# Nanobody variants against a Chitinophaga saposin B-type domain-containing protein

The surface covered by the nanobody (VHH) was a patch of strands and neighboring loops on a saposin B-type domain-containing protein from Chitinophaga. It mixed hydrophobic side chains with histidines, charged residues and exposed backbone. All structures, and all judgments of whether binding rose, fell or held, came from computation rather than measurement.

Target sequence (possibly one domain of the protein): MEITFHILLHLKTMDGHENFGKFCMGHDREAAESIFHQLKGNSNVTDQCGLCLEFIEMHDNLPYNIRLMSCTLDQLAENVKIITKETFKRFAV

Starting nanobody: QVQLQESGGGLVQAGGSLRLSCAVSGISASLLAVYWYRQAPGKQRELVAIIRRLAPPAYADSAKGRFTISRDNTKNTVYLQMDNLKPEDTAVYYCNADRQGTQYWGQGTQVTVSS

Structure prediction before any mutation:
């Protein structure tokens, strides 16, 4: 069926982590993984992670191959720039 | 060293219940995404349920409303509660864990549902 890649943004609240944003990275595993590897943060994610990025491979509506990264607010801003620039390069070419 | 061991399979009548366990050693289960897969004879292995760190569990359509995945961090164990079992649920059930790209598999536990 269809396989798509996503980067989800999670914020820790009193009730646990809540998703507050999602980037659709398309169907190309290598391109999506390359972008995720450029992002700034710490792959050693603890339960105290305030801001977390989740890279997921979706098969239809089910998540597979999950990767996590924690980051600071400043790193989140830089990561959004990276994701946006790399996505624009793929479509502008 | 991360290891997974399934247990709790067996023979059960249709309409019955079983609880599968996936005991995790070598790492806290809270640091993993844990999947339950199943494979019936002659069929491809299919995802049944997943519990992940930052979101509620997800279920395949065949499991929704009947199966519940949960994690007990004090026992370092992930469970699959299977209710209202049907003959078509007959399969070997595997737990699988993913830690940032590294996958671990259990050996599987047989579930047989008789009519």
């Amino acid at each position: 069926m269809e396989i798509t890649f996503h980067i989800l943004l999670h914020l820790k609240t009193m009730d646990g982590h809540e998703n507050f944003g999602k980037f659709c990275m398309g169907h190309d595993r290598e391109a999506a993984e390359s972008i995720f590897h450029q992002l700034k943060g710490n792959s050693n994610v603890t339960d105290q992670c305030g801001l977390c990025l989740e890279f997921i491979e979706m098969h239809d509506n089910l998540p597979y191959n999950i990767r996590l990264m924690s980051c600071t607010l400043d790193q989140l801003a830089e990561n959004v720039k990276i994701i946006t620039k790399e996505t624009f390069k793929r479509f502008a070419v | 060293q991360v290891q997974l061991q399934e247990s709790g399979g067996g023979l059960v009548q249709a309409g019955g219940s079983l609880r599968l366990s996936c005991a995790v050693s070598g790492i806290s289960a809270s640091l993993l995404a844990v999947y339950w897969y199943r494979q019936a004879p002659g069929k491809q292995r299919e995802l049944v349920a997943i519990i992940r760190r930052l979101a509620p569990p997800a279920y395949a359509d065949s499991a929704k409303g009947r199966f519940t995945i949960s994690r007990d961090n004090t026992k370092n164990t992930v469970y699959l509660q299977m209710d209202n079992l049907k003959p078509e649920d007959t399969a070997v059930y595997y737990c699988n864990a993913d830690r940032q790209g590294t996958q671990y598999w259990g050996q599987g536990t047989q579930v047989t549902v008789s009519s």

Numbering is sequential along each chain, not by an antibody scheme. Residues belong to the binder unless marked as the target's. Each variant was made from, and compared with, the running best, initially the starting nanobody.

## 1. R53Y/Q100W

R53Y/Q100W was computed to be strongly unfavorable. R53 in CDR2 had hydrogen-bonded to the backbone of target V45, and Q100 in CDR3 to that of target S43 and L68. The variant could not be placed reliably, perhaps because rigid rings fitted poorly where flexible polar side chains had been.

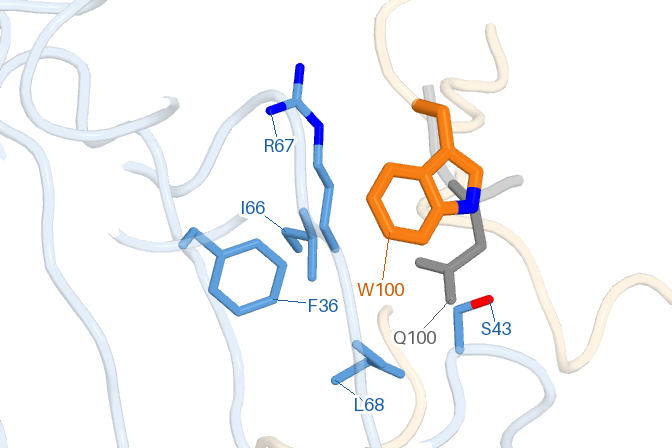
Q100W near target S43, R67 and L68, with the old side chain gray, the new one orange and target residues blue. Here and below, any dashes link polar atoms that lie close in one sampled model; a bond that most other predictions lack is treated as absent in the text.

## 2. L54F/G101V

L54F/G101V was computed to be neutral and was not kept. L54 in CDR2 had rested against target H10, H17, C52 and L68, and the larger phenylalanine also reached target V45. Position 101 in CDR3 still only grazed target R67. Elsewhere D98 lost its salt bridge to that arginine, so gains and losses may have canceled.

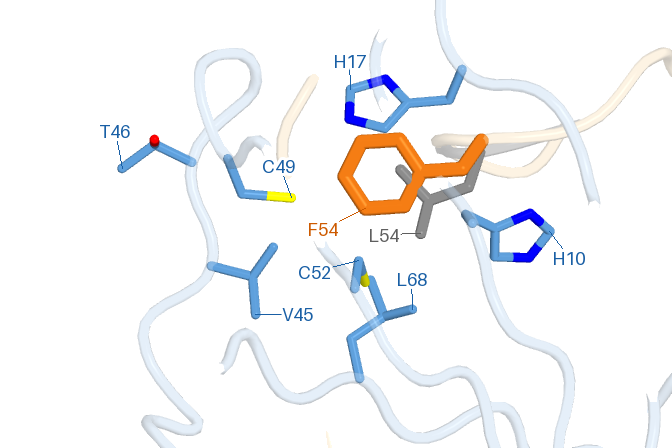
L54F among target H10, H17, V45, C52 and L68.

## 3. Y35F/R52Y

With Y35F/R52Y, the nanobody was expected to be a much weaker binder. Y35 in CDR1 had hydrogen-bonded to the backbone of target N65, and R52 in CDR2 had formed a salt bridge with target E54. No dependable complex emerged; losing either the hydroxyl or the charge could have contributed.

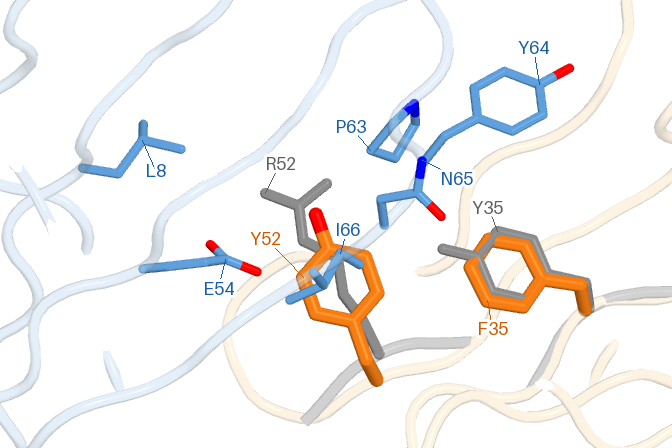
Y35F/R52Y laid onto the earlier design's pose, near target E54, P63, Y64, N65 and I66.

## 4. Q100F/G101Q

The CDR3 pair Q100F/G101Q was computed to be highly unfavorable, and its placement was uncertain. Phenylalanine lacks the amide that suited Q100 to the backbone of target S43 and L68. Glutamine at 101 added bulk near target R67, and the two effects could not be separated.

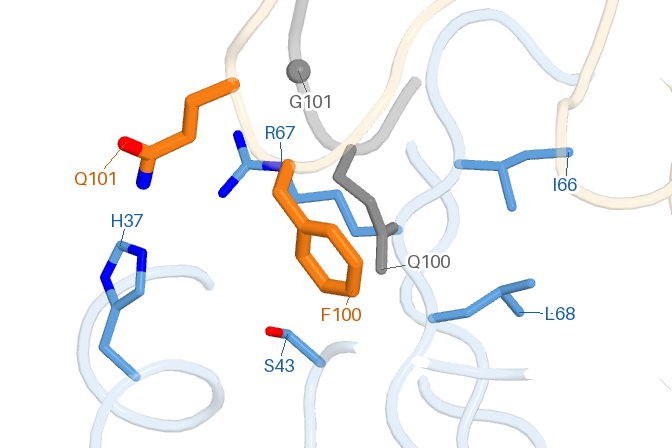
Q100F/G101Q near target S43, R67 and L68.

## 5. L54F/D98N

L54F/D98N was expected to leave binding about the same and was set aside. F54 met the same target residues as leucine had, while uncharged N98 in CDR3 gave up the salt bridge to target R67. Y35 gained a hydrogen bond to the backbone of target I66, but R53 let go of target V45, suggesting an even trade.

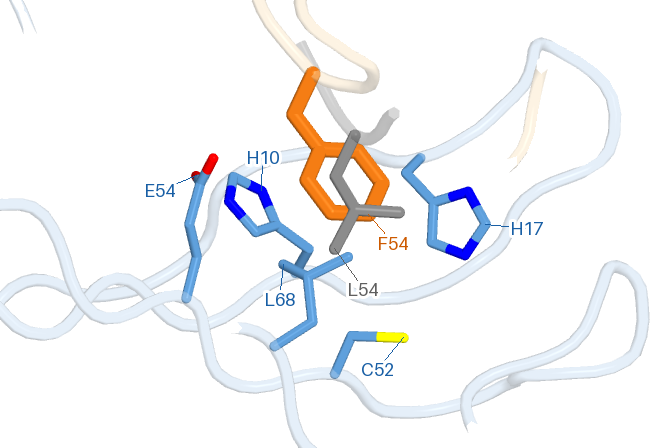
L54F beside target H10, H17, C52 and L68.

## 6. Y35T/I50W

Y35T/I50W was computed to be unfavorable, with no trustworthy binding position. Y35 had lain against target Y64, and I50 in CDR2 against target P63. Threonine may have been too short to replace tyrosine, or tryptophan too large beside the proline.

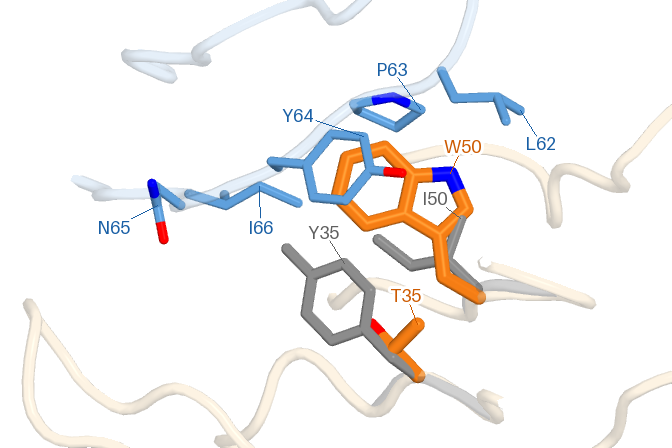
Y35T/I50W laid onto the earlier design's pose, near target P63, Y64 and N65.

## 7. R52K/Y59W

A much weaker binder was expected from R52K/Y59W, whose docking was unresolved. Lysine kept the charge but not the broad guanidinium group of R52, which had paired with target E54. Y59 in CDR2 had only brushed target L62, though a bulkier ring there could also have been responsible.

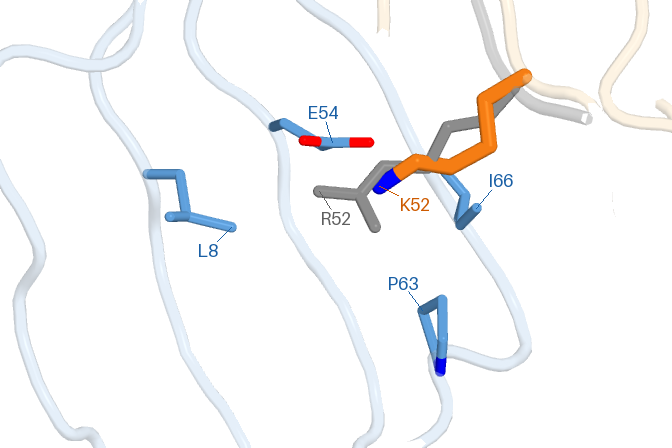
R52K laid onto the earlier design's pose, near target E54, P63 and I66.

## 8. P56G/D98N

P56G/D98N was computed to make little difference and was not carried forward. Position 56 in CDR2 made no lasting contact before or after. N98 lost the salt bridge to target R67, Q100 lost its hydrogen bonds, and Y35 shifted to the backbone of target Y64 and I66. The CDR3 contacts appeared replaceable.

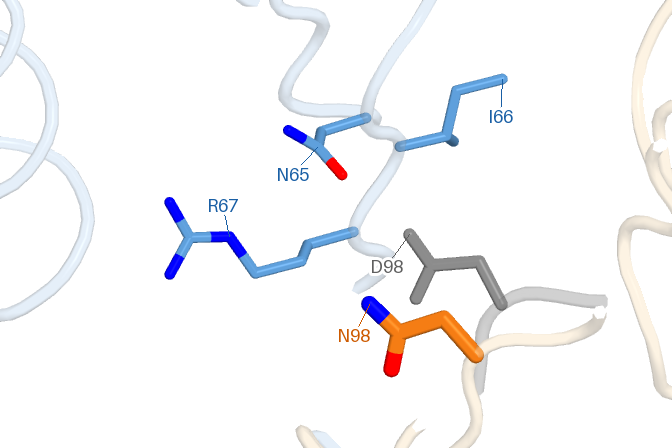
D98N near target N65, I66 and R67.

## 9. I50M/D98W

I50M/D98W was expected to be a far weaker binder, and no convincing complex was found. Since asparagine had been tolerated at 98, losing the charge opposite target R67 was an unlikely explanation. Tryptophan's bulk, or the longer methionine against target P63, seemed more plausible.

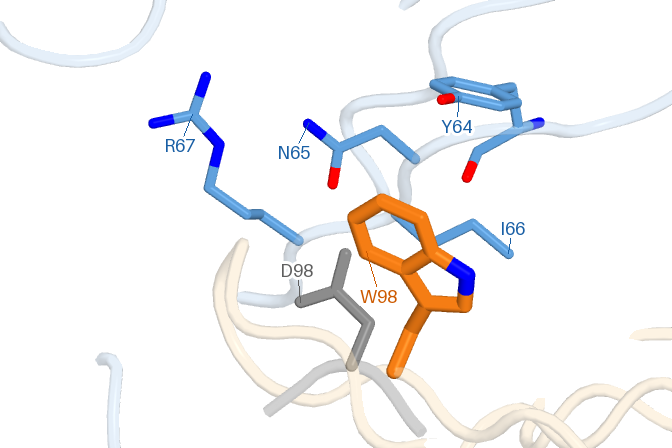
D98W near target Y64, N65, I66 and R67.

## 10. Y35V/L54Y

The computed effect of Y35V/L54Y was unfavorable, and the binding mode was unclear. Valine removed the ring and hydroxyl that had engaged target Y64 and N65. Tyrosine at 54 brought a hydroxyl toward target H10, H17, C52 and L68, where phenylalanine had fitted. Either edit could have caused the loss.

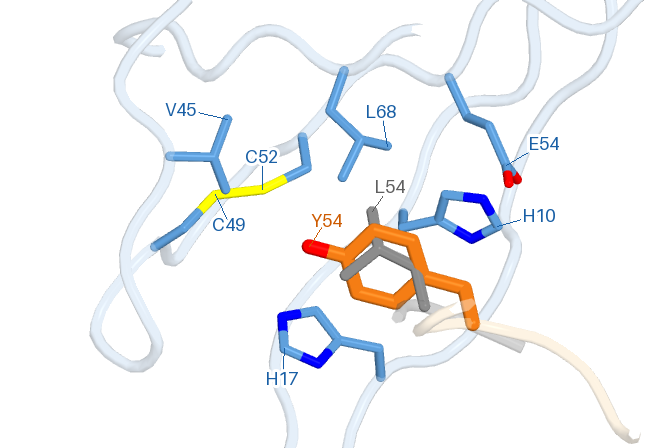
L54Y among target H10, H17, C52 and L68.

## 11. R52L/Q100S

R52L/Q100S was computed to be very unfavorable and gave no reliable placement. Leucine could not pair with target E54 as R52 had, and serine was probably too short to reach the backbone of target S43 and L68.

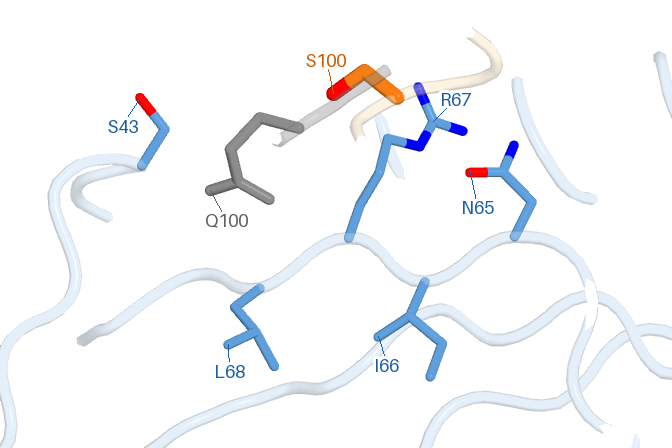
Q100S near target S43, R67 and L68.

## 12. A33V/A55S

A33V/A55S was expected to be a stronger binder and became the running best. In CDR1, alanine had hardly reached target I66, whereas valine sat against it. In CDR2, S55 gave a hydrogen bond to target E54 where alanine had made no lasting contact, although R52 lost its salt bridge to that glutamate. Either small addition, or both, may have improved the fit.

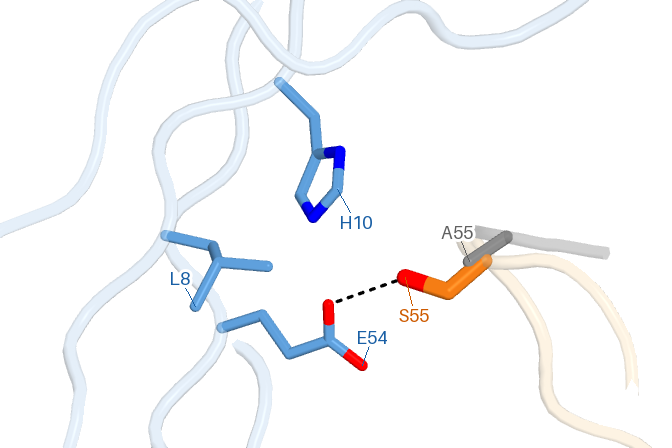
A55S near target L8, H10 and E54.

## 13. R52N

On its own, R52N was computed to be unfavorable. Asparagine kept contact with target I66 but lost target P63, and S30 lost a hydrogen bond to target D47. The running best already lacked the R52 salt bridge, so arginine probably also mattered for its reach across the nonpolar surface.

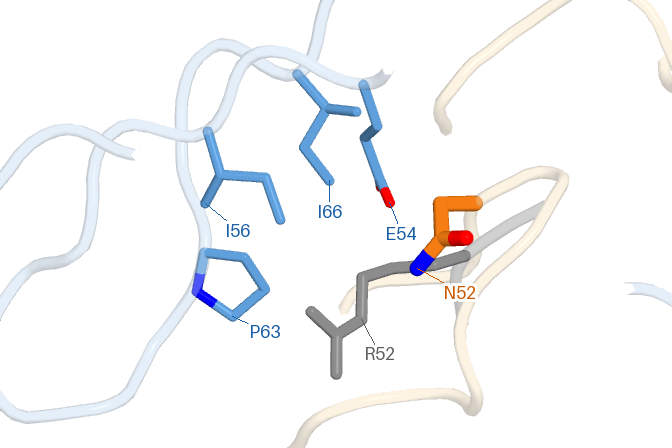
R52N near target E54, P63 and I66.

## 14. D98T

D98T was computed to be neutral and was not adopted. Threonine gave up the salt bridge to target R67, and S55 and Q100 lost their hydrogen bonds, while Y35 and R53 gained bonds to the backbone of target I66 and T46, respectively. This single edit indicated that the charge at 98 was dispensable.

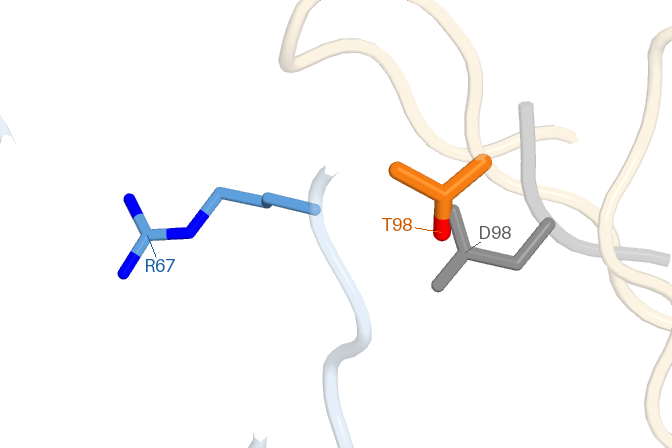
D98T near target R67.

## 15. L54F/D98N

Added to V33 and S55, L54F/D98N was expected to be a much stronger binder and became the running best. F54 kept leucine's partners and added target V45, while N98 lost the salt bridge and only skimmed target N65 and I66. R52 regained its salt bridge to target E54, Y35 bonded to the backbone of target I66, and L31 met target T46, although Q100 lost its contacts.

The same pair had been neutral in variant 5, so its benefit apparently depended on V33, S55 or both.

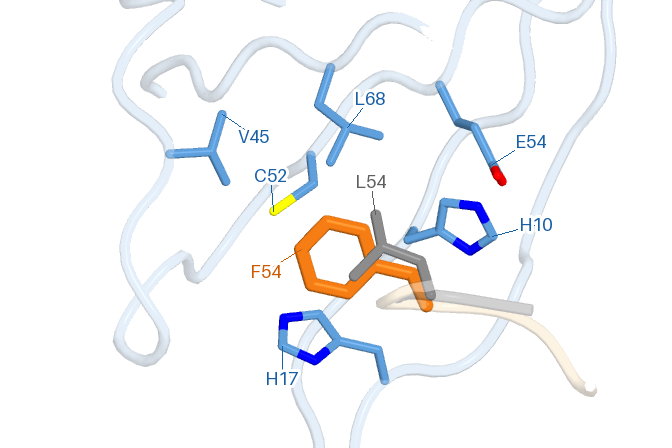
L54F among target H10, H17, V45, C52 and L68.

## 16. G101V

No real change in binding was expected from G101V, and it was dropped. Valine lightly touched target R67, where glycine had made no lasting contact. N98 and Q100 gained hydrogen bonds to the target backbone, again suggesting that such CDR3 bonds added little.

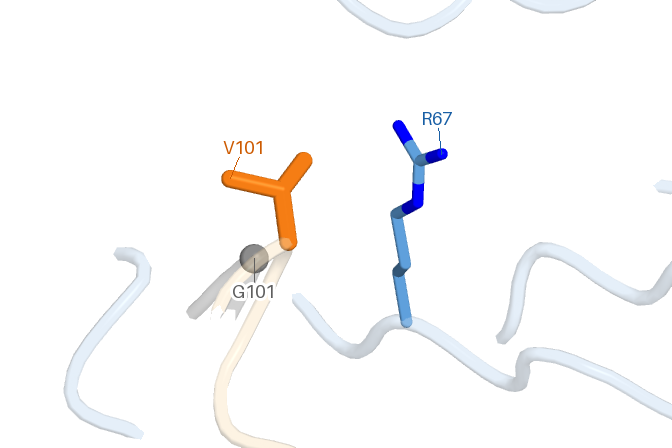
G101V near target R67.

## 17. Y35H/F54Y

Y35H/F54Y was computed to be strongly unfavorable, leaving the complex poorly defined. The shorter histidine may have missed the backbone of target N65 and I66, which Y35 had bonded. Tyrosine's hydroxyl may have crowded the site around target V45, C52 and L68. As in variant 10, both positions changed together, so neither could be singled out.

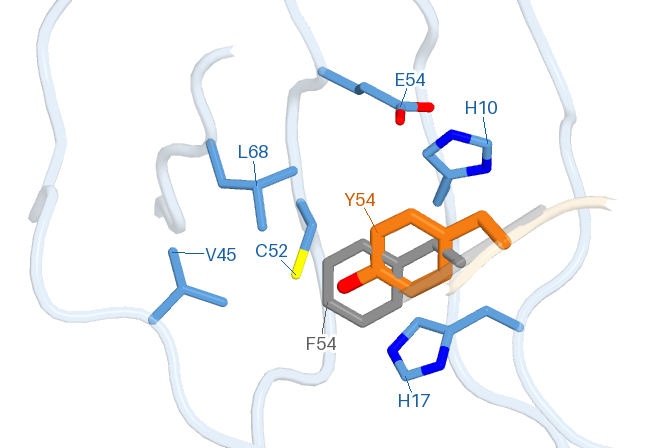
F54Y among target H10, H17, V45, C52 and L68.

## 18. I50V

I50V was computed to be favorable and became the running best. Isoleucine had contacted target P63 and I66, and valine kept only P63. The contacts did not explain the gain, though relief of crowding would be consistent with the losses in variants carrying methionine or tryptophan here.

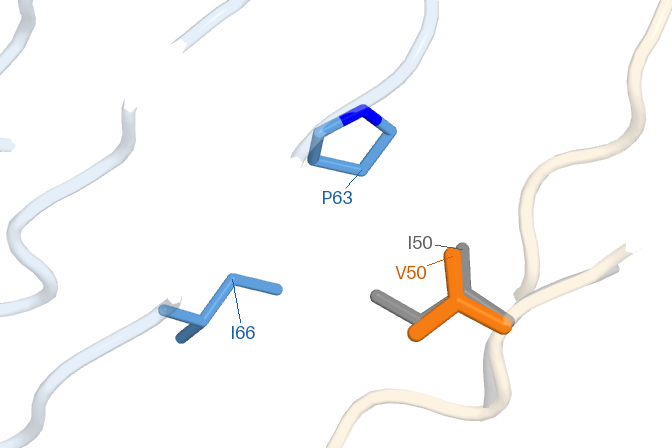
I50V beside target P63 and I66.

## 19. V34F/R99L

V34F/R99L was expected to be a weaker binder. Position 34 in CDR1 stayed clear of the target, and leucine at 99 in CDR3 lost arginine's faint contact with target N44. Elsewhere L31 left target T46, while Y35 met target Y64 and F54 met target C49. The cause was unclear, but a bulky F34 may have displaced CDR1.

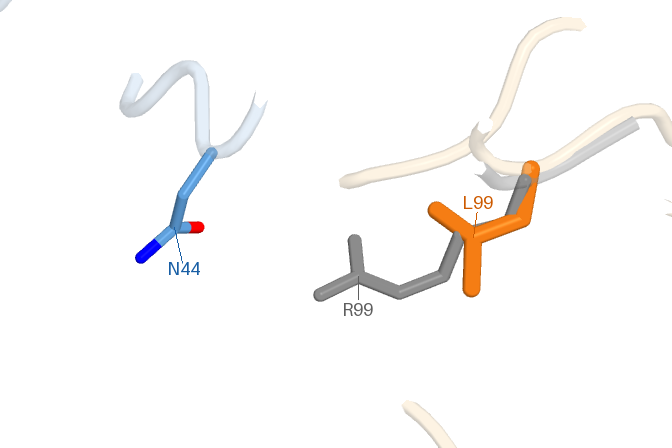
R99L near target N44.

## The resulting design

The overall best was variant 18, carrying A33V/I50V/L54F/A55S/D98N. It was expected to be a much stronger binder than the starting nanobody, and its interface was modelled with confidence.

Final sequence: QVQLQESGGGLVQAGGSLRLSCAVSGISASLLVVYWYRQAPGKQRELVAVIRRFSPPAYADSAKGRFTISRDNTKNTVYLQMDNLKPEDTAVYYCNANRQGTQYWGQGTQVTVSS

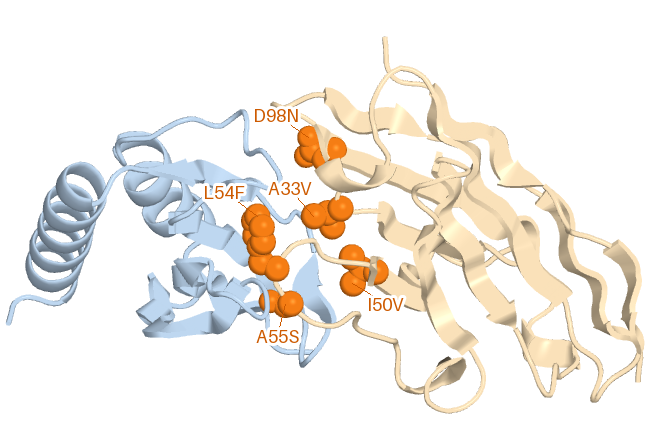
The whole final complex, with the target pale blue, the binder pale orange and side chains that differ from the start as orange spheres.

## What this target wants from a binder

The predictions favored an interface carried by CDR1 and CDR2. They preferred compact hydrophobic side chains at 33 and 50, against target I66 and P63, with framework L47 covering target L62 and Y64. Phenylalanine at 54 suited the site formed by target H10, H17, V45, C52 and L68, though a gain appeared only alongside V33, S55 and N98.

Among polar residues, the predictions favored a long, positive R52 and a small hydrogen-bonding S55 facing target E54. Y35 bonded to the backbone of target N65 and I66, R53 to that of target V45 and T46, and both S30 and R53 engaged target D47. Position 98 accepted a small polar residue and needed no charge.

The predictions argued against replacing R52. They also disfavored replacing Y35, R53 or Q100, putting tyrosine at 54, or placing large side chains at 34, 50 or 98, although each of those edits was seen only in combination with another.